Client: The target is the addiction module antidote protein from Sphingomonas, with this sequence: MAIPTTPFDAAKYLTDAESQLELLNEALDTKSAPVVVHAIRTIVRARGIAEPTTKLDIDPTALSEVVAEGPDPTIAATLAVLHGLGFELQARIKSKAT

The starting nanobody, numbered sequentially along its chain, is: QVQLVESGGGLVQAGGSLRLSCAASRRTSSILIQAWFRQAPGKEREFVAKIIRRNGSTTYGDSVKGRFTISRDKGKNTVYLQMDSLKPEDTAVYYCAAFALILVGRPYTVELYWGQGTQVTVSS

Modelled complex:
């Protein structure tokens, strides 16, 4: 019998903030809302694995909107969830490709 | 998909060194993290080291900290594991792993890819 393997769940291996930030930034670089939303959902799940008894300081309505199946969440909900996860967004002027 | 090929395993005496390498057979700009894991007989797969692509930040498992060093070959999606001061308890199959954001075929998913493993045996 082969050694049992668990189903893949990226969240189990992304439990630290640096890994979560890397995922978020890569998703943002795609400029795709569905990709960004998927990354945020993965980070939320990773925080639940890493700290299962710690409540995130996230408005429950905003969190529900982000994790819900269906259309992309509002900017307001997305920012509220990111803030509750401890992330900030900043804009930079696009640089010329080198 | 990403395919990972490990090399550099073998038999070494305690106190010795080995250098493992892992080459991705397919370049993707969406590899986020490259890592090494190991599995000794009868044990669960254990985290060894990881390196974050963007900033090069490294993290090590407690049992290897100070003895093992993960590094990368800039621009080639190749990572290395330098293993120094090897002990018999380091004997295991060592697996390369990559965390990739997949945008083709399976849009917007994060996947973990494994190599086939390379055996490291440390004799006393």
């Amino acid at each position: 019998m082969a050694i049992p393997t668990t189903p893949f769940d990226a969240a189990k291996y992304l439990t630290d903030a640096e890994s979560q930030l890397e995922l978020l930034n890569e998703a943002l670089d795609t400029k795709s809302a569905p990709v960004v939303v998927h990354a945020i959902r993965t980070i939320v799940r990773a925080r639940g694995i890493a700290e299962p008894t710690t409540k995130l300081d996230i408005d429950p309505t905003a969190l529900s909107e982000v994790v819900a199946e269906g259309p992309d969440p509002t900017i307001a909900a997305t920012l509220a969830v990111l803030h509750g996860l401890g992330f900030e967004l900043q804009a930079r002027i696009k640089s010329k490709a080198t | 998909q990403v395919q990972l090929v490990e090399s550099g395993g073998g038999l070494v005496q305690a106190g010795g060194s080995l250098r493992l390498s892992c080459a991705a057979s397919r370049r993707t700009s969406s590899i986020l993290i490259q890592a090494w894991f190991r599995q000794a007989p009868g044990k669960e797969r254990e985290f060894v080291a990881k390196i974050i692509r963007r900033n090069g930040s490294t993290t090590y498992g407690d049992s290897v900290k100070g003895r093992f060093t993960i590094s990368r070959d800039k621009g080639k999606n190749t990572v290395y594991l330098q293993m120094d001061s090897l002990k018999p308890e380091d004997t295991a199959v060592y697996y390369c792993a990559a965390f990739a954001l997949i945008l083709v075929g399976r849009p917007y998913t994060v996947e973990l890819y494994w190599g086939q493993g390379t055996q490291v045996t440390v004799s006393s």

Consultant: All the structures and shifts in binding here are predictions, not measurements.

Client: How does the first candidate, Ile52Leu/Val110Thr, fare?

Consultant: It ranks better and becomes the baseline. In CDR3, Val110 rests against the target's Ala10 and Leu23, whereas Thr110, similar in size but polar, hydrogen-bonds to target His38 through both backbone and side chain. In CDR2, Leu52 keeps target Glu18 but loses Glu22. The whole nanobody also shifts, so neither change can take sole credit.

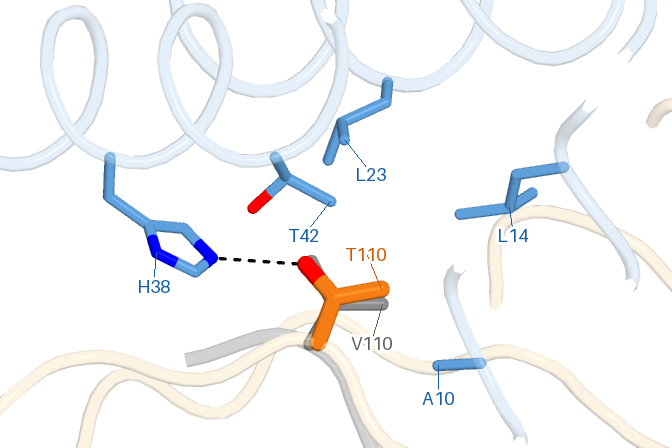
Val110Thr near target Ala10, Leu23 and His38, with the old side chain gray, the new one orange and target residues blue. These views use one predicted model apiece and draw its polar contacts as dashes; only those that persist from model to model count as bonds in the text.

Client: What about Ser30Arg in CDR1?

Consultant: Predicted affinity is higher, and the change stays. Serine hydrogen-bonds to target Glu26; arginine forms a salt bridge with it and also reaches target Thr30. A long, positive side chain seems to suit this acidic patch.

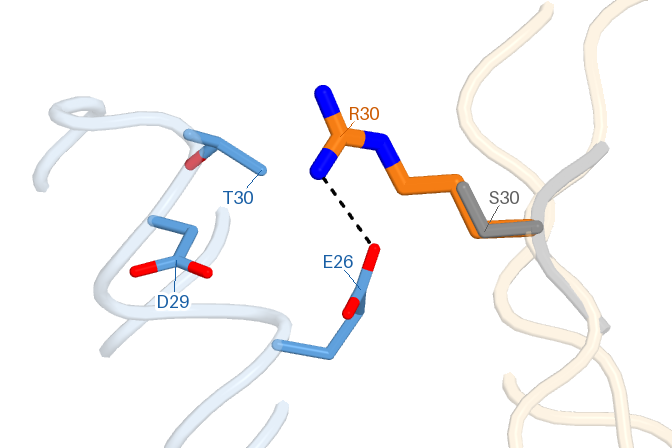
Ser30Arg beside target Glu26, Asp29 and Thr30.

Client: And Tyr108Leu/Leu112Val in CDR3?

Consultant: Predicted binding is essentially unchanged, so the baseline stands. Leu108 preserves tyrosine's contacts with target Pro34, Val35 and His38. Leu112 touches only target Tyr13, while Val112 adds Phe8 and Ala10, including a backbone hydrogen bond with Phe8. Either these additions matter little or the two changes offset each other.

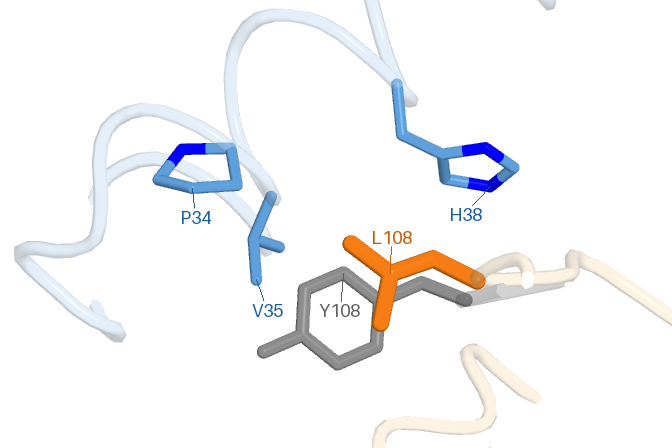
Tyr108Leu against target Pro34, Val35 and His38.

Client: What does Glu111Tyr do in that loop?

Consultant: It gives a predicted loss and is dropped. Glutamate only grazes target Phe8 and Ala10, while tyrosine lies against target Thr5. The binder's Leu101 gains packing too, so the contacts do not explain the decline.

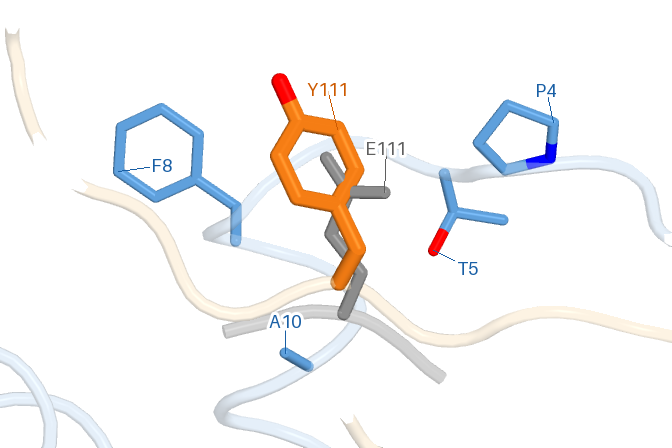
Glu111Tyr near target Thr5, Phe8 and Ala10.

Client: How does Arg54Gln/Arg106Phe compare?

Consultant: It ranks far worse, and both arginines stay. In CDR2, Gln54 keeps a backbone hydrogen bond to target Glu22 but gives up arginine's packing on Glu22 and Asn25 and its salt bridges to Glu26 and Asp29. In CDR3, Arg106 brushes target Pro34, while phenylalanine finds no lasting partner. Removing positive charge near an acidic surface may hurt, but either change could be responsible.

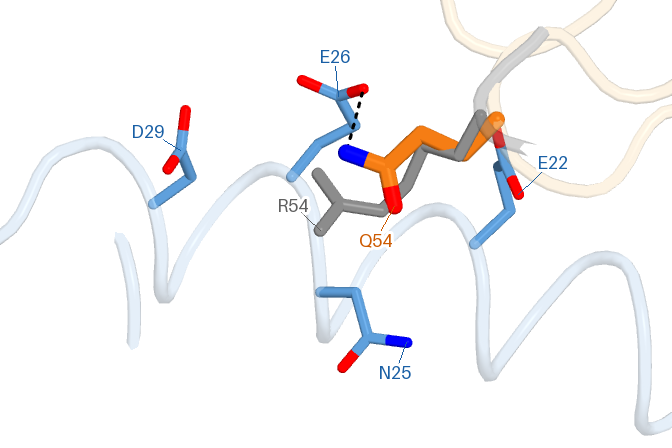
Arg54Gln facing target Glu22, Asn25, Glu26 and Asp29.

Client: What happens with Leu112Ile?

Consultant: Predicted binding is improved, making this the baseline. Isoleucine keeps target Tyr13, adds Phe8 and Ala10, and pairs its backbone with that of Phe8. The binder's Thr110 likewise gains a backbone hydrogen bond with target Ala10. Branching near the backbone may favor this pairing. Valine makes the same contacts without a gain, perhaps because it is smaller or comes with Tyr108Leu.

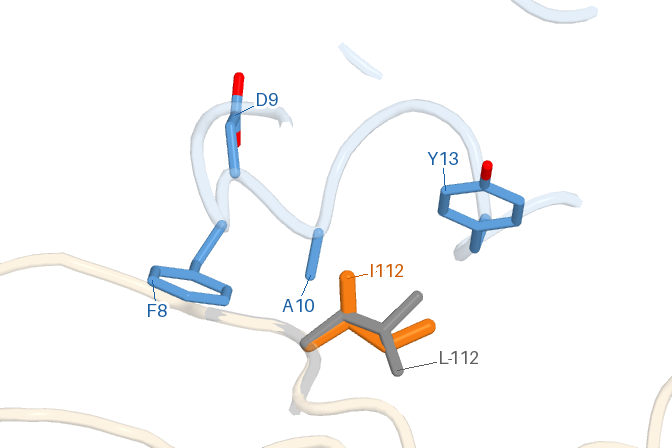
Leu112Ile beside target Phe8, Ala10 and Tyr13.

Client: Where does Arg54Gly/Phe99Ala land?

Consultant: It ranks about level and is not adopted. Gly54 loses the salt bridges to target Glu26 and Asp29. In CDR3, Phe99 presses on target Ala10, Tyr13 and Leu14, whereas alanine only skims Ala10 and Leu14. The binder's Arg30 picks up Asp29, but it also does so with Arg54Gln/Arg106Phe, so compensation is an incomplete explanation. Arg54 appears dispensable in this setting.

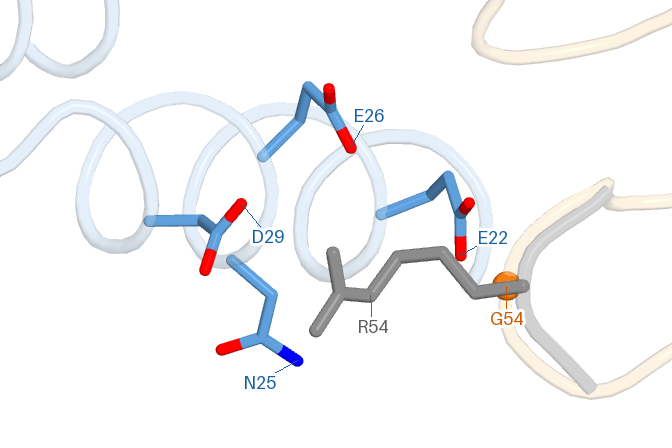
Arg54Gly near target Glu22, Asn25, Glu26 and Asp29.

Client: And Leu32Val in CDR1?

Consultant: Predicted affinity is lower, so leucine stays. Valine retains target Leu23 and Glu26 and even adds Glu22. The shorter side chain may fit less snugly, and the binder's Arg54 now sits near the like-charged target Arg92, but neither is a certain cause.

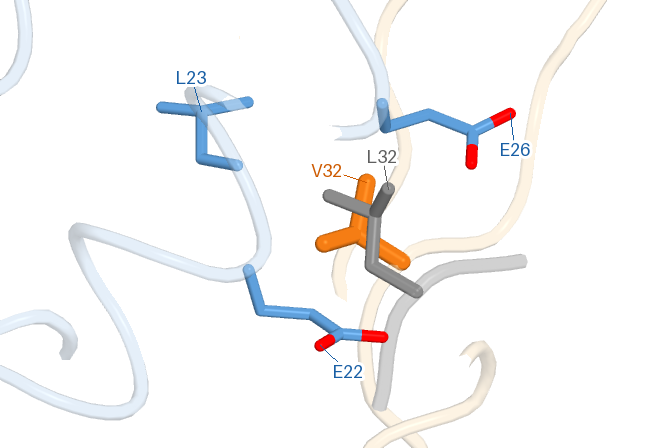
Leu32Val against target Glu22, Leu23 and Glu26.

Client: What comes of Leu101Ile in CDR3?

Consultant: This candidate ranks worse and is set aside. Isoleucine extends leucine's packing on target Leu23 and Glu26 to Ala27 and Val35. However, the binder's Thr110 loses its hydrogen bonds to target Ala10 and His38, which plausibly outweighs the extra packing.

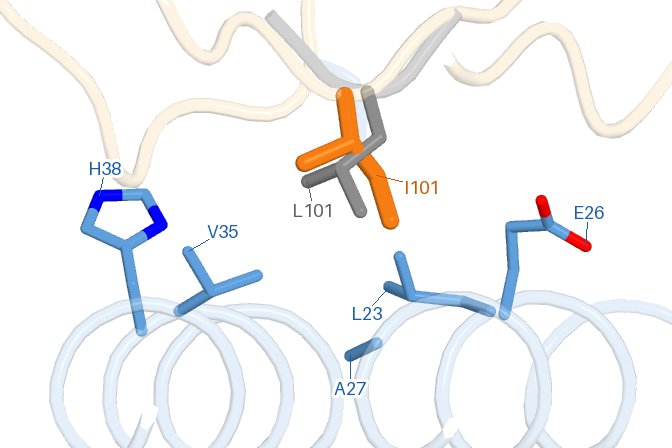
Leu101Ile among target Leu23, Glu26, Ala27, Val35 and His38.

Client: What about Phe99Ile/Leu101Ile?

Consultant: The pair brings a predicted gain and joins the baseline. Ile101 has the same broader packing, and this time Thr110 keeps its hydrogen bonds. Ile99 holds target Ala10 and Leu14 while releasing Tyr13. Since Leu101Ile alone ranks worse, the smaller residue at 99 may give it room, though Phe99Ile might also help independently.

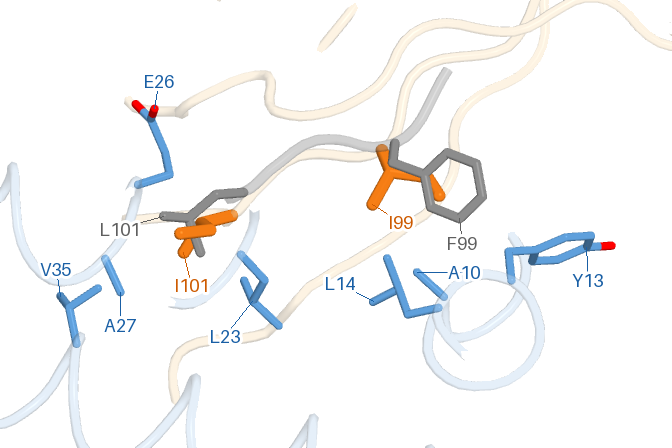
Phe99Ile/Leu101Ile with target Ala10, Tyr13, Leu14, Leu23, Ala27 and Val35.

Client: How does Leu103Val/Val104Met do, further along CDR3?

Consultant: Predicted affinity is about the same, and neither change is kept. Valine at 103 touches target Val35 just as leucine does, and position 104 makes no consistent contact with either side chain.

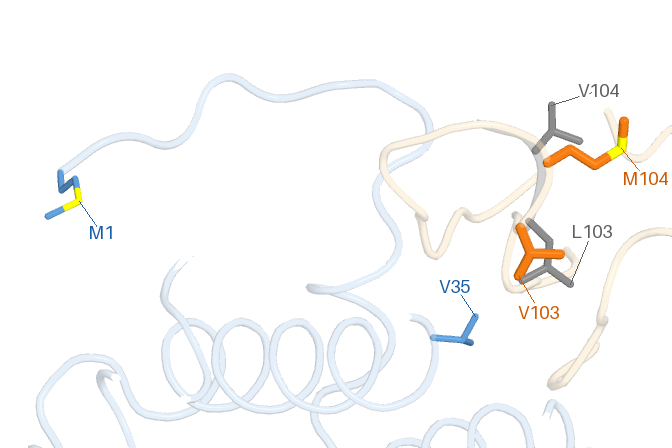
Leu103Val/Val104Met with target Met1 and Val35.

Client: And Arg53Tyr/Tyr113His?

Consultant: Predicted binding holds roughly steady, so the baseline remains. Position 53 in CDR2 hydrogen-bonds to target Glu22 through its backbone, which tyrosine can also supply. At the end of CDR3, His113 trades tyrosine's contact with target Pro7 for one with Phe8.

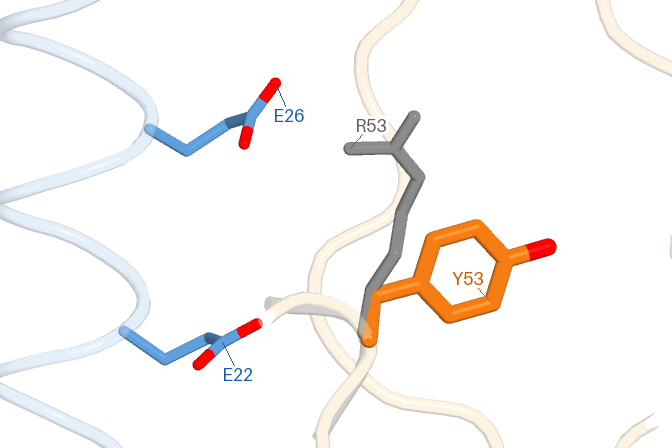
Arg53Tyr beside target Glu22 and Glu26.

Client: What is the effect of Leu32Asn?

Consultant: Predicted binding is reduced, and the change is discarded. Leucine now sits against target Glu22 and Leu23, while asparagine touches only Glu26. A polar amide is probably a poor substitute for hydrophobic contact with Leu23.

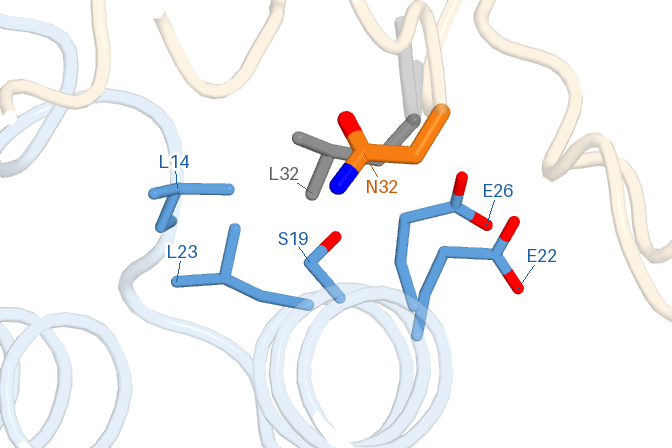
Leu32Asn near target Glu22, Leu23 and Glu26.

Client: How about Arg53Tyr/Tyr113Pro?

Consultant: That is a large predicted loss, leaving the baseline in place. Tyr53 again keeps its backbone bond, but Pro113 loses target Pro7 with no replacement. The binder's Thr110 also loses its backbone bond to target Ala10, and Leu103 leaves target Val35. Because Arg53Tyr is tolerated alongside His113, proline is the likely cause, perhaps by distorting the backbone.

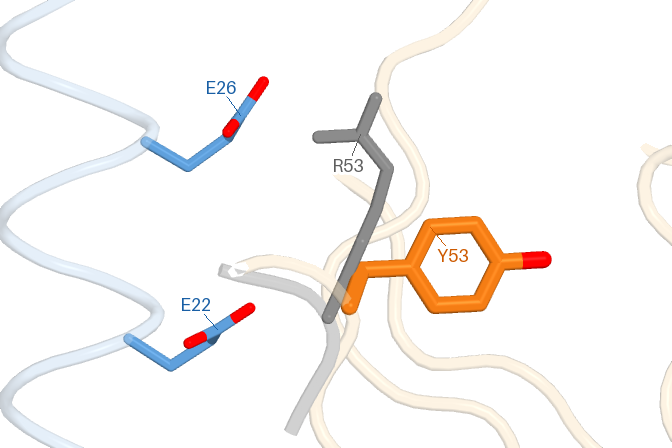
Arg53Tyr with target Glu22 and Glu26.

Client: What does Thr110Phe give?

Consultant: Predicted affinity is much lower, so threonine stays. Phenylalanine lies against target Leu23, His38 and Ala39 but forfeits the hydrogen bonds to Ala10 and His38. The binder's Ile99 and Ile101 also lose some packing, suggesting that the bulky ring displaces its neighbors.

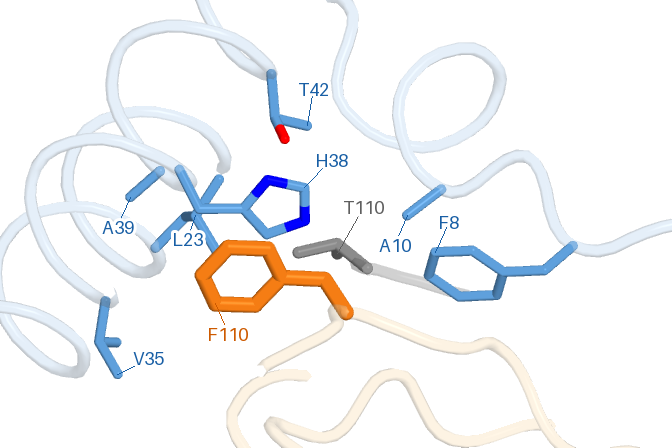
Thr110Phe among target Ala10, Leu23, His38 and Ala39.

Client: And Leu32His/Glu111Lys?

Consultant: It ranks far worse and is not carried forward. Like asparagine, His32 leaves target Glu22 and Leu23 for Glu26. Lys111 settles against target Pro7 and Phe8, which glutamate only brushes. Other changes at both positions rank worse too, so both may contribute.

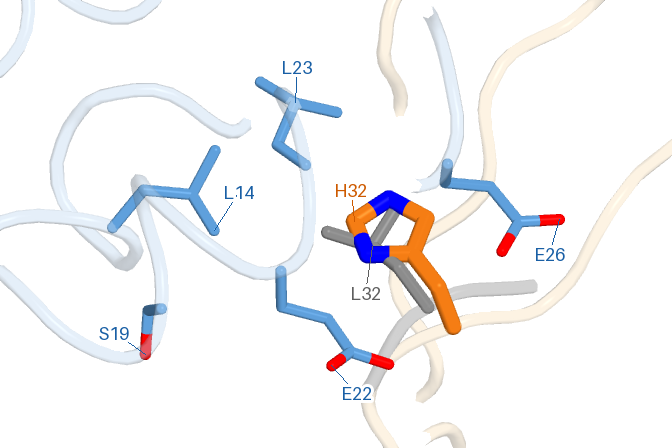
Leu32His near target Glu22, Leu23 and Glu26.

Client: Which design is best overall?

Consultant: The one carrying Ser30Arg/Ile52Leu/Phe99Ile/Leu101Ile/Val110Thr/Leu112Ile. It ranks far better than the start, and its interface is predicted with confidence: QVQLVESGGGLVQAGGSLRLSCAASRRTSRILIQAWFRQAPGKEREFVAKILRRNGSTTYGDSVKGRFTISRDKGKNTVYLQMDSLKPEDTAVYYCAAIAIILVGRPYTTEIYWGQGTQVTVSS

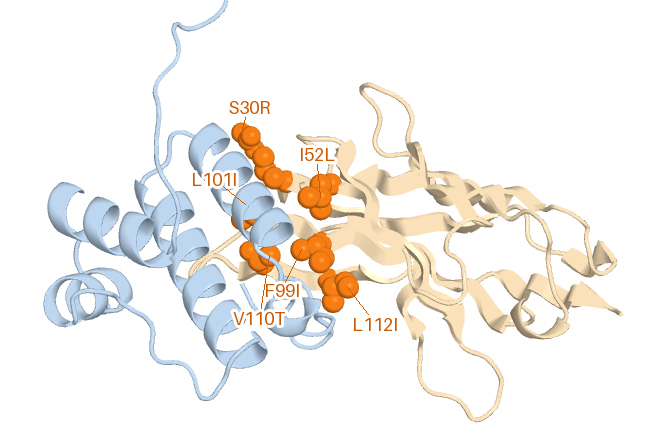
The final complex, with the target pale blue, the binder pale orange and side chains that differ from the start as orange spheres.

Client: So what does this target want from a binder?

Consultant: The predictions favor positive charge along the target's acidic surface. The binder's Arg30 and Arg54 pair with target Glu26 and Asp29, and its Lys50 with target Asp16; the evidence is clearest for Arg30. Beside these, they favor medium-sized aliphatic side chains: Leu32 against target Leu23, and Ile99 together with Ile101 across target Ala10, Leu14, Leu23, Ala27 and Val35.

Further along CDR3, they favor a small, polar Thr110 bonded to target His38 and Ala10, and a branched Ile112 lying on target Phe8 and Tyr13. Binder positions 53, 103, 104 and 108 look more tolerant, though only paired changes support that.

The predictions argue against a shorter or polar residue at 32, an aromatic ring at 110 or 111, proline at 113, and removing the arginines at 54 and 106 together. Extra packing alone is an unreliable guide to predicted affinity, especially when it costs the hydrogen bonds of Thr110.